# Reading a nanobody interface on a Roadblock/LAMTOR2 domain, edit by edit

The target is a Roadblock/LAMTOR2 domain-containing protein from Cryptococcus.

Target sequence: MEQLASHPNVIGTIILSRTDNAIIKTTGNVFDGEGGKRYAAAVENIVKSVADALAACTDGEKDELRFMRIRTMKHELIITPDEKYILVVLQDPGQ

Starting nanobody: QVQLQESGGGLVQAGGSLRLSCAASGGSFRLLVLGWFRQAPGKEREFVAASSSVGGSTYYADSVRGRFTISRDNAKNTVYLEMNSLKPEDTAVYYCAAVWPSVGGGRLTFEDAFWGQGTQVTVSS

Every structure and every outcome below comes from computer prediction; none of it has been measured.

## Y59N and R107W

Residues are numbered sequentially along each chain. The template is the best design so far, here the starting nanobody. In its CDR2, Y59 packs against the target's A5, S6 and H7. In CDR3, R107 only grazes the target's L4, A5 and H7. This design changes them to asparagine and tryptophan.

Should I prioritize Y59N with R107W when choosing which binders to make?

Result: No particular reason; predicted binding is unchanged, and the template stays as it was. N59 keeps only a faint touch on the target's S6, while W107 packs on Q3. A large aromatic at 107 may be making up for the smaller, polar residue at 59.

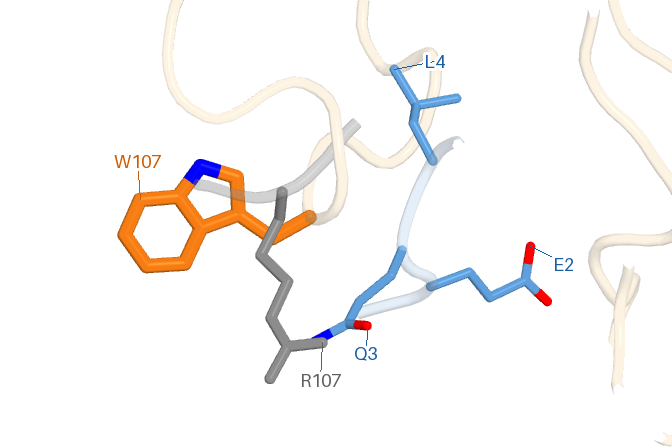
Close-up of R107W, with the old binder laid onto the new pose: old side chain gray, new one orange, target residues E2, Q3 and L4 blue. Here and below, any dashes link polar atoms that lie close in one sampled model; the text follows the consensus of the predictions, so the two can differ.

## Y59F, G106N and L108V

This design takes Y59 to phenylalanine and edits two CDR3 residues near the target's H7. G106 shares a backbone-to-backbone hydrogen bond with H7, and L108 packs on it.

Does the trio Y59F, G106N and L108V leave binding intact?

Result: Yes, essentially untouched, by prediction; the template does not change. The binder shifts in its modelled pose. F59 barely reaches H7, N106 packs on it, and V108 loses steady contact. The shift may let other contacts compensate: the binder's V103 now packs on the target's G12.

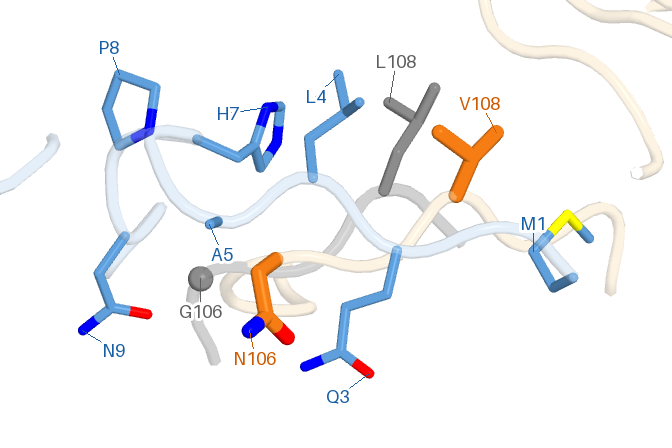
Close-up of G106N and L108V, with target residues M1, Q3, L4, A5, H7, P8 and N9.

## S57R, V99F and T109V

In the template, CDR2's S57 and CDR3's V99 make no steady contact with the target, and CDR3's T109 only brushes E2 and L4. The edits bring in a positive charge, an aromatic ring and a nonpolar side chain.

Does the S57R, V99F, T109V variant bind the target less well than the template?

Result: No, it is predicted to bind better, and all three edits carry forward. R57 hydrogen-bonds to the target's H7 and packs on it, and V109 packs on E2. F99 still finds no steady partner. Elsewhere, the binder's S102 and E111 both engage the target's K25. The new polar contacts probably help, but the edits came together, so none can claim the gain.

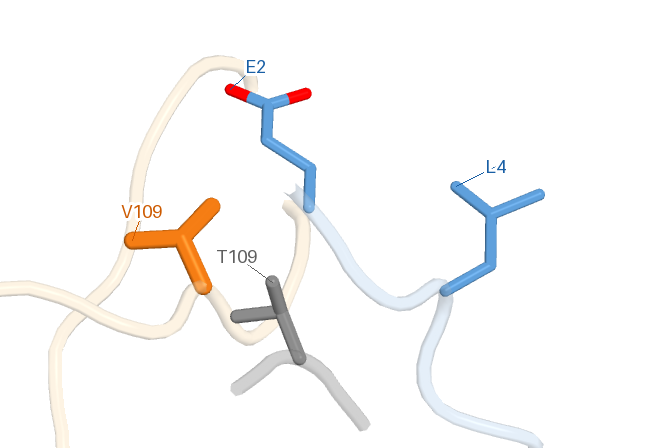
Close-up of T109V, with target residues E2 and L4.

## S102T, G106S and R107T

All three positions are in CDR3. S102 hydrogen-bonds to the target's K25 and packs on T27, G106 lies lightly against V10, and R107 packs on L4.

What would you expect if S102T, G106S and R107T were applied to the binder and then tested against the target?

Result: Expect weaker binding, likely; the template stays. T102 hydrogen-bonds to the target's T27 instead of K25, while S106 and T107 have no steady contact. The binder's E111 also loses its salt bridge with K25. Loss of polar contacts to this lysine is a plausible cause, though the three edits can't be separated here.

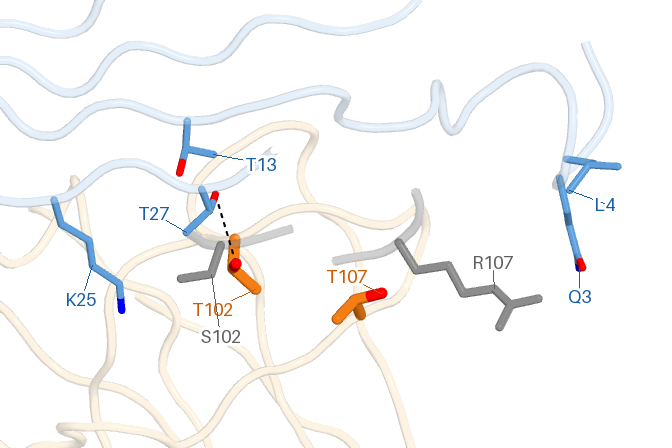
Close-up of S102T and R107T, with target residues Q3, L4, T13, K25 and T27.

## S102T

Here the threonine edit stands alone. S102 again starts with its hydrogen bond to the target's K25 and its packing on T27.

I'm sorry to bother you, but could you say whether S102T is a favourable change for binding the target?

Result: Unfavourable, by prediction, and the template keeps its serine. T102 packs on both K25 and T27, but the hydrogen bond to K25 is gone. The extra methyl group probably doesn't repay that loss in this template.

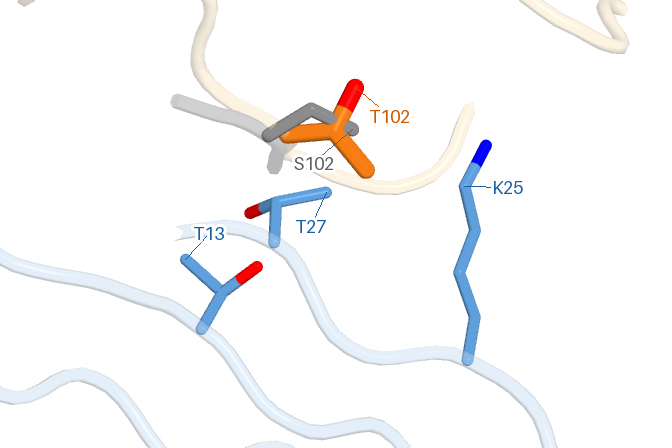
Close-up of S102T, with target residues T13, K25 and T27.

## G104S and R107Y

Two more CDR3 positions change. G104 has no steady contact with the target, and R107 packs on L4.

Real talk, is G104S with R107Y bad news for binding?

Result: No, good news: predicted binding rises, and both edits join the template. Y107 packs on the target's Q3, A5 and S6, and S104 packs on M1. The binder's Y59 gains a hydrogen bond to H7, though D112 gives up a salt bridge with K25. Tyrosine's broad aromatic ring may suit this stretch, but the pair was tested together.

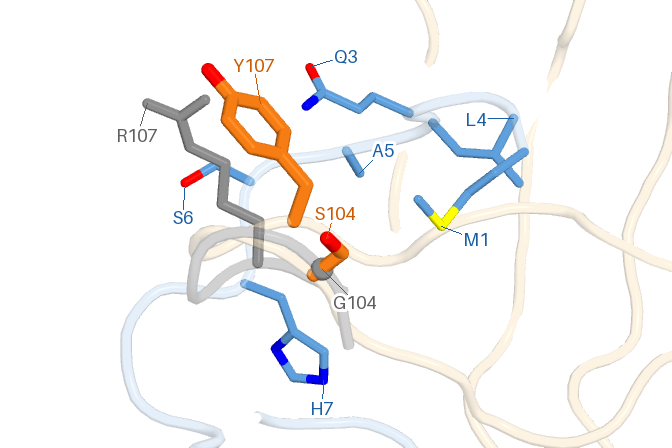
Close-up of R107Y and G104S, with target residues M1, Q3, L4, A5, S6 and H7.

## G55L

G55 sits in CDR2 and makes no steady contact with the target. This single edit gives it a sizeable nonpolar side chain.

Should I prioritize G55L when choosing which binders to make?

Result: Yes, prioritize it; binding is predicted to rise, and L55 enters the template. The leucine packs on the target's H7 and V89. R57 loses its hydrogen bond to H7, so the new nonpolar contact probably outweighs it. With only one edit made, the gain belongs to G55L.

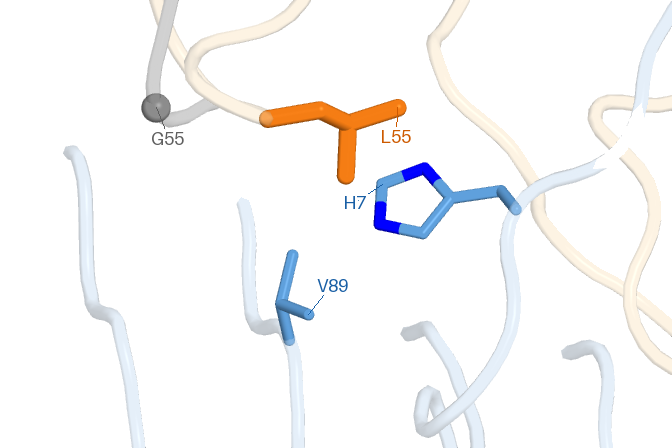
Close-up of G55L, with target residues H7 and V89.

## L31I, V54P and Y107R

This design touches three contact residues. CDR1's L31 packs on the target's T80, D82 and L87; CDR2's V54 packs on T80 and L87; CDR3's Y107 packs on Q3, A5 and S6.

Does the combination of L31I, V54P and Y107R leave binding intact?

Result: No, it impairs predicted binding severely, and the template stays. The prediction no longer settles on a trustworthy placement for the binder, so there are no new contacts to read. Proline's rigid backbone may disturb CDR2, but the data can't single out any of the three.

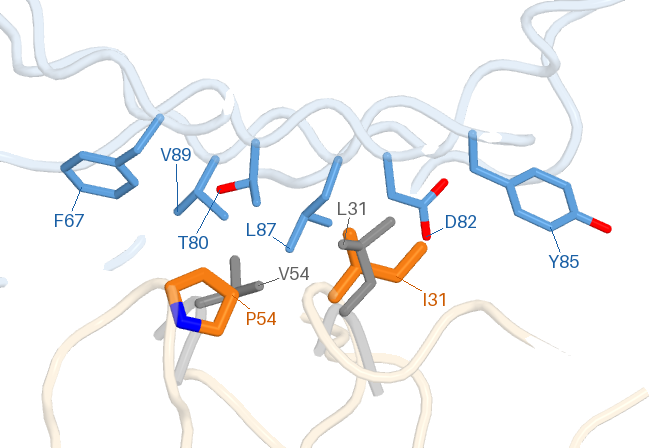
Close-up of L31I and V54P, with target residues F67, T80, D82, Y85, L87 and V89.

## E111G

E111, near the end of CDR3, forms a salt bridge with the target's K25 and packs on M1. Glycine removes the whole side chain.

Does the E111G variant bind the target less well than the template?

Result: No, just as well, by prediction; the template keeps E111. G111 has no steady contact, and the salt bridge disappears. The binder's P101 gains a backbone hydrogen bond to the target's T13. The charge pair probably contributes little overall here.

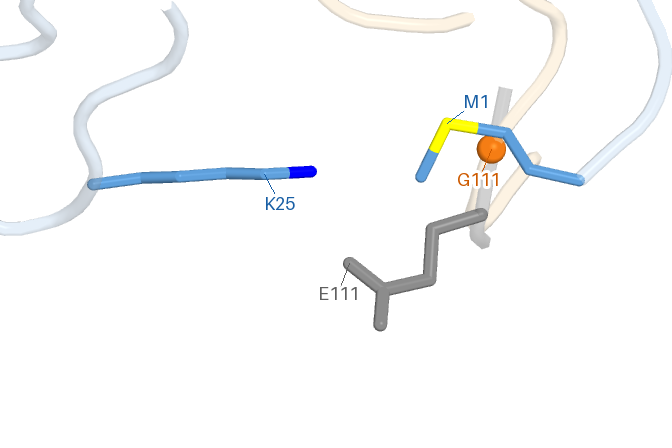
Close-up of E111G, with target residues M1 and K25.

## S104G and Y107R

Both CDR3 positions return to their starting residues, now with L55 present. S104 packs on the target's T27, and Y107 packs on Q3, A5 and S6.

What would you expect if S104G and Y107R were applied to the binder and then tested against the target?

Result: Expect roughly unchanged binding; the template stays. G104 makes a backbone hydrogen bond to the target's Q3, and R107 still packs on Q3. The binder's D112 regains a salt bridge with K25, which may offset the lost tyrosine contacts. Serine and tyrosine are therefore not strictly required in this setting.

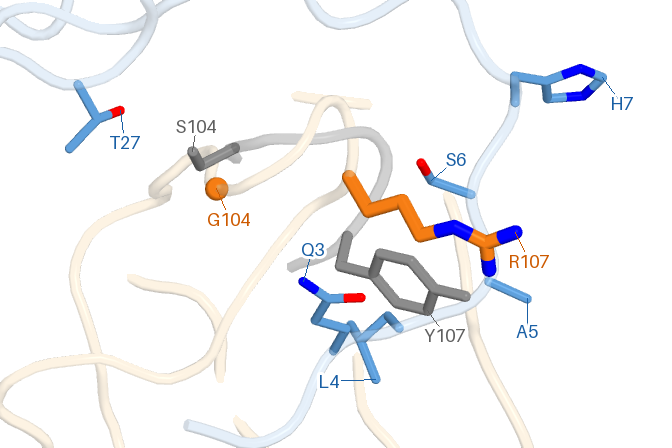
Close-up of Y107R and S104G, with target residues Q3, L4, A5, S6, H7 and T27.

## Y59S, S102W and Y107N

Y59 packs on the target's A5 and H7 and hydrogen-bonds to H7. S102 now only grazes T13, I15, K25 and T27. Y107 packs on Q3, A5 and S6.

I'm sorry to bother you, but could you say whether Y59S, S102W and Y107N together are a favourable change for binding the target?

Result: Unfavourable, by prediction, so the template is kept. W102 packs on all four residues that S102 grazed. S59 hardly touches A5 and H7, however, and N107 keeps only Q3. Losing two aromatic side chains probably costs more than one tryptophan returns.

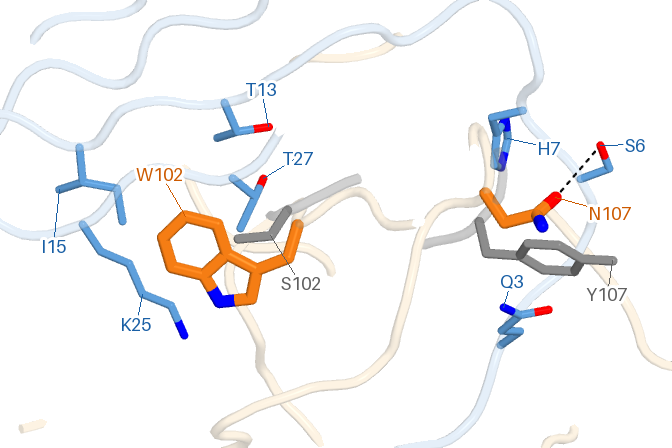
Close-up of S102W and Y107N, with target residues Q3, S6, H7, T13, I15, K25 and T27.

## Y59H, G106I and F110Y

Y59 keeps its contacts with the target's A5 and H7. In CDR3, G106 shares a backbone-to-backbone hydrogen bond with H7, and F110 shares one with E2 while packing on E2 and L4.

Real talk, is Y59H with G106I and F110Y bad news for binding?

Result: No, it's neutral news in the predictions, and the template stays. None of the three new residues holds a steady contact, and the binder shifts its pose. R57 now hydrogen-bonds to the backbone of the target's P8 and to Q91. Those polar contacts may cover part of the loss.

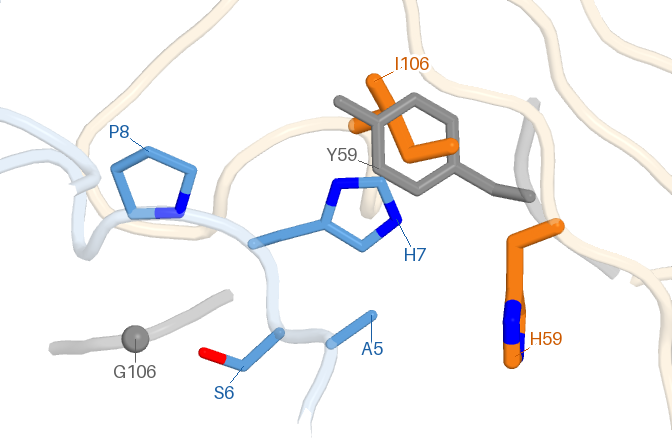
Close-up of Y59H and G106I, with target residues A5, S6, H7 and P8.

## V54A, S102T and F110L

V54 packs on the target's T80 and L87. S102 still only grazes its neighbors, without the hydrogen bond to K25 it once had. F110 packs on E2 and L4 and pairs with E2 through the backbone.

Should I prioritize V54A, S102T and F110L when choosing which binders to make?

Result: Yes, prioritize the set; predicted binding rises, and all three edits carry forward. A54 keeps T80, T102 packs on K25 and T27, and L110 keeps L4 and the backbone bond to E2. The binder's framework R45 gains a salt bridge with E2. Threonine may fit better now because there is no K25 hydrogen bond to lose, but its own share is unknown.

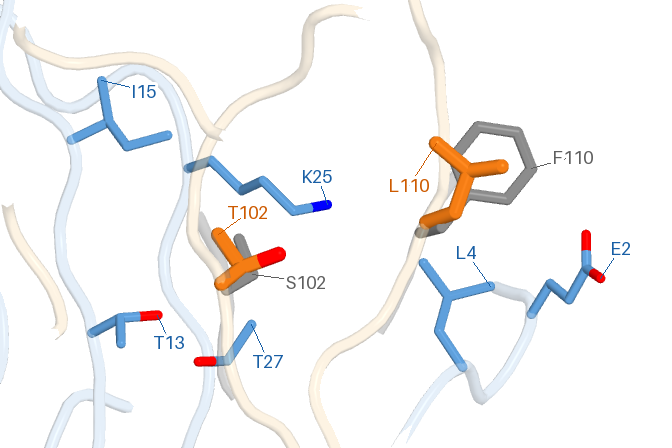
Close-up of F110L and S102T, with target residues E2, L4, T13, I15, K25 and T27.

## R30F, L55P and L110M

CDR1's R30 packs on the target's R66 and hydrogen-bonds to the backbone of R66 and P81, despite the like charge nearby. L55 packs on H7 and V89, and L110 on L4.

Does the R30F, L55P, L110M set leave binding intact?

Result: No, it impairs predicted binding, and the template stays. P55 and M110 keep their neighbors and add some. F30 packs on the target's F67 and T80 but cannot replace arginine's side-chain hydrogen bonds, which may explain the drop.

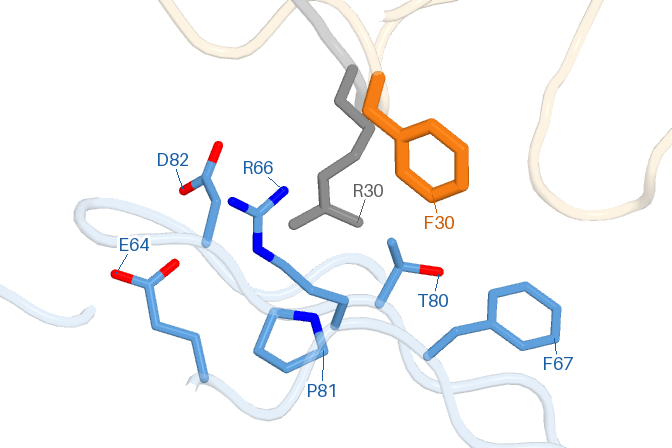
Close-up of R30F, with target residues E64, R66, F67, T80, P81 and D82.

## L32Y, V33T and E111G

CDR1's L32 and V33 have no steady contact with the target. E111 still holds its salt bridge with K25.

Does the L32Y, V33T, E111G variant bind the target less well than the template?

Result: No, it is predicted to bind better, and all three edits enter the template. Y32 and T33 still don't touch the target steadily, and G111 just grazes M1. The binder's V109 and L110 now pack on E2, but the contacts don't clearly explain the gain.

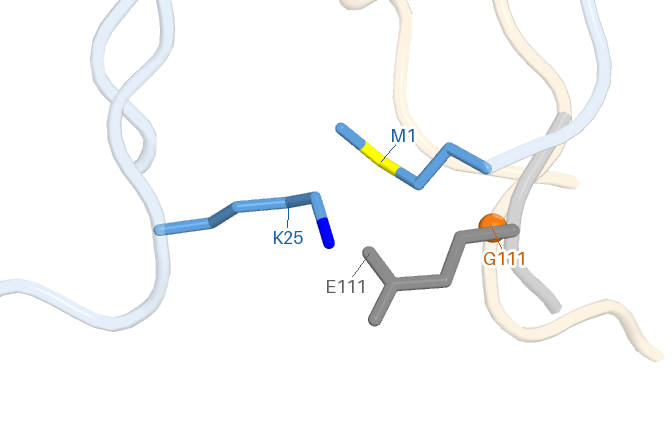
Close-up of E111G, with target residues M1 and K25.

## L31M, R57L and F99L

L31 packs on the target's T80, D82, Y85 and L87, R57 on H7, and F99 on L4.

What would you expect if L31M, R57L and F99L were applied to the binder and then tested against the target?

Result: Expect much weaker binding, likely; the template stands. M31 keeps its partners and adds I86, L57 stays on H7, and L99 barely meets L4. Losing the aromatic ring at 99 may hurt, but the contacts don't account for so large a drop.

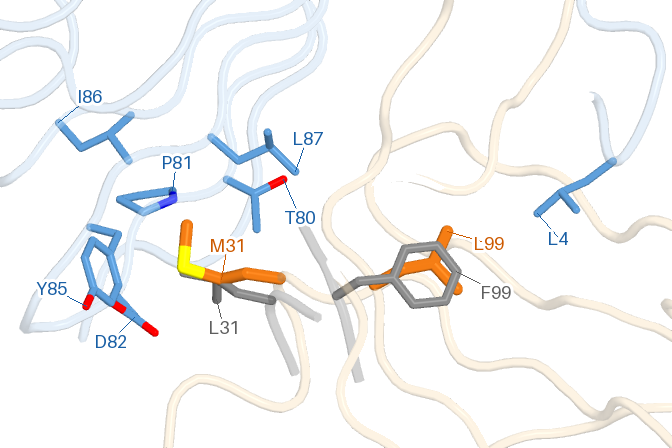
Close-up of L31M and F99L, with target residues L4, T80, P81, D82, Y85, I86 and L87.

## The best design

The best design is the template after L32Y, V33T and E111G. It is predicted to bind far better than the starting nanobody, with a confidently modelled interface.

Final nanobody: QVQLQESGGGLVQAGGSLRLSCAASGGSFRLYTLGWFRQAPGKEREFVAASSSALGRTYYADSVRGRFTISRDNAKNTVYLEMNSLKPEDTAVYYCAAFWPTVSGGYLVLGDAFWGQGTQVTVSS

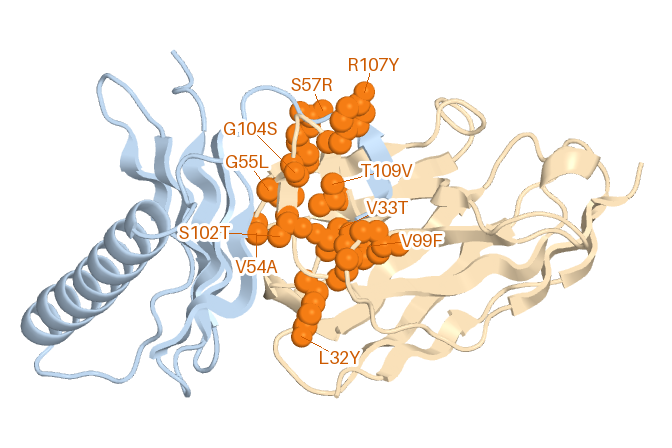
The whole final complex, target pale blue and binder pale orange, with the side chains that differ from the start as orange spheres.

## What this target wants from a binder

The predictions favor a nonpolar CDR2 side chain at 55, where leucine meets the target's H7 and V89; this is the clearest lesson, since G55L was tested alone. They also favor keeping L31 against T80, D82, Y85 and L87. Both designs that replaced it fell sharply, though always with other edits present. R30 looks worth keeping for its hydrogen bonds to the target's backbone, with the same caution.

Along the target's first residues, M1 to H7, CDR3 does much of the work. Nonpolar side chains at 109 and 110 suit E2 and L4, and backbone hydrogen bonds from 106, 108 and 110 run alongside. Tyrosine at 107 offers broad contact, yet arginine there, paired with G104, did about as well. Y59 contacts A5 and H7, but several replacements were tolerated in company, so it is helpful rather than proven essential.

Near K25 and T27, context decides. Threonine at 102 was unfavorable alone while serine held K25, then part of a better set once that bond was gone. The salt bridge from E111 seems dispensable.

What to avoid, as far as the predictions go: replacing L31, trading R30's hydrogen bonds for an aromatic ring, and stripping aromatic side chains from 59 and 107 together. Proline at 54 and the R57L and F99L pair also deserve caution, since each appeared only in designs that fell far, alongside other changes.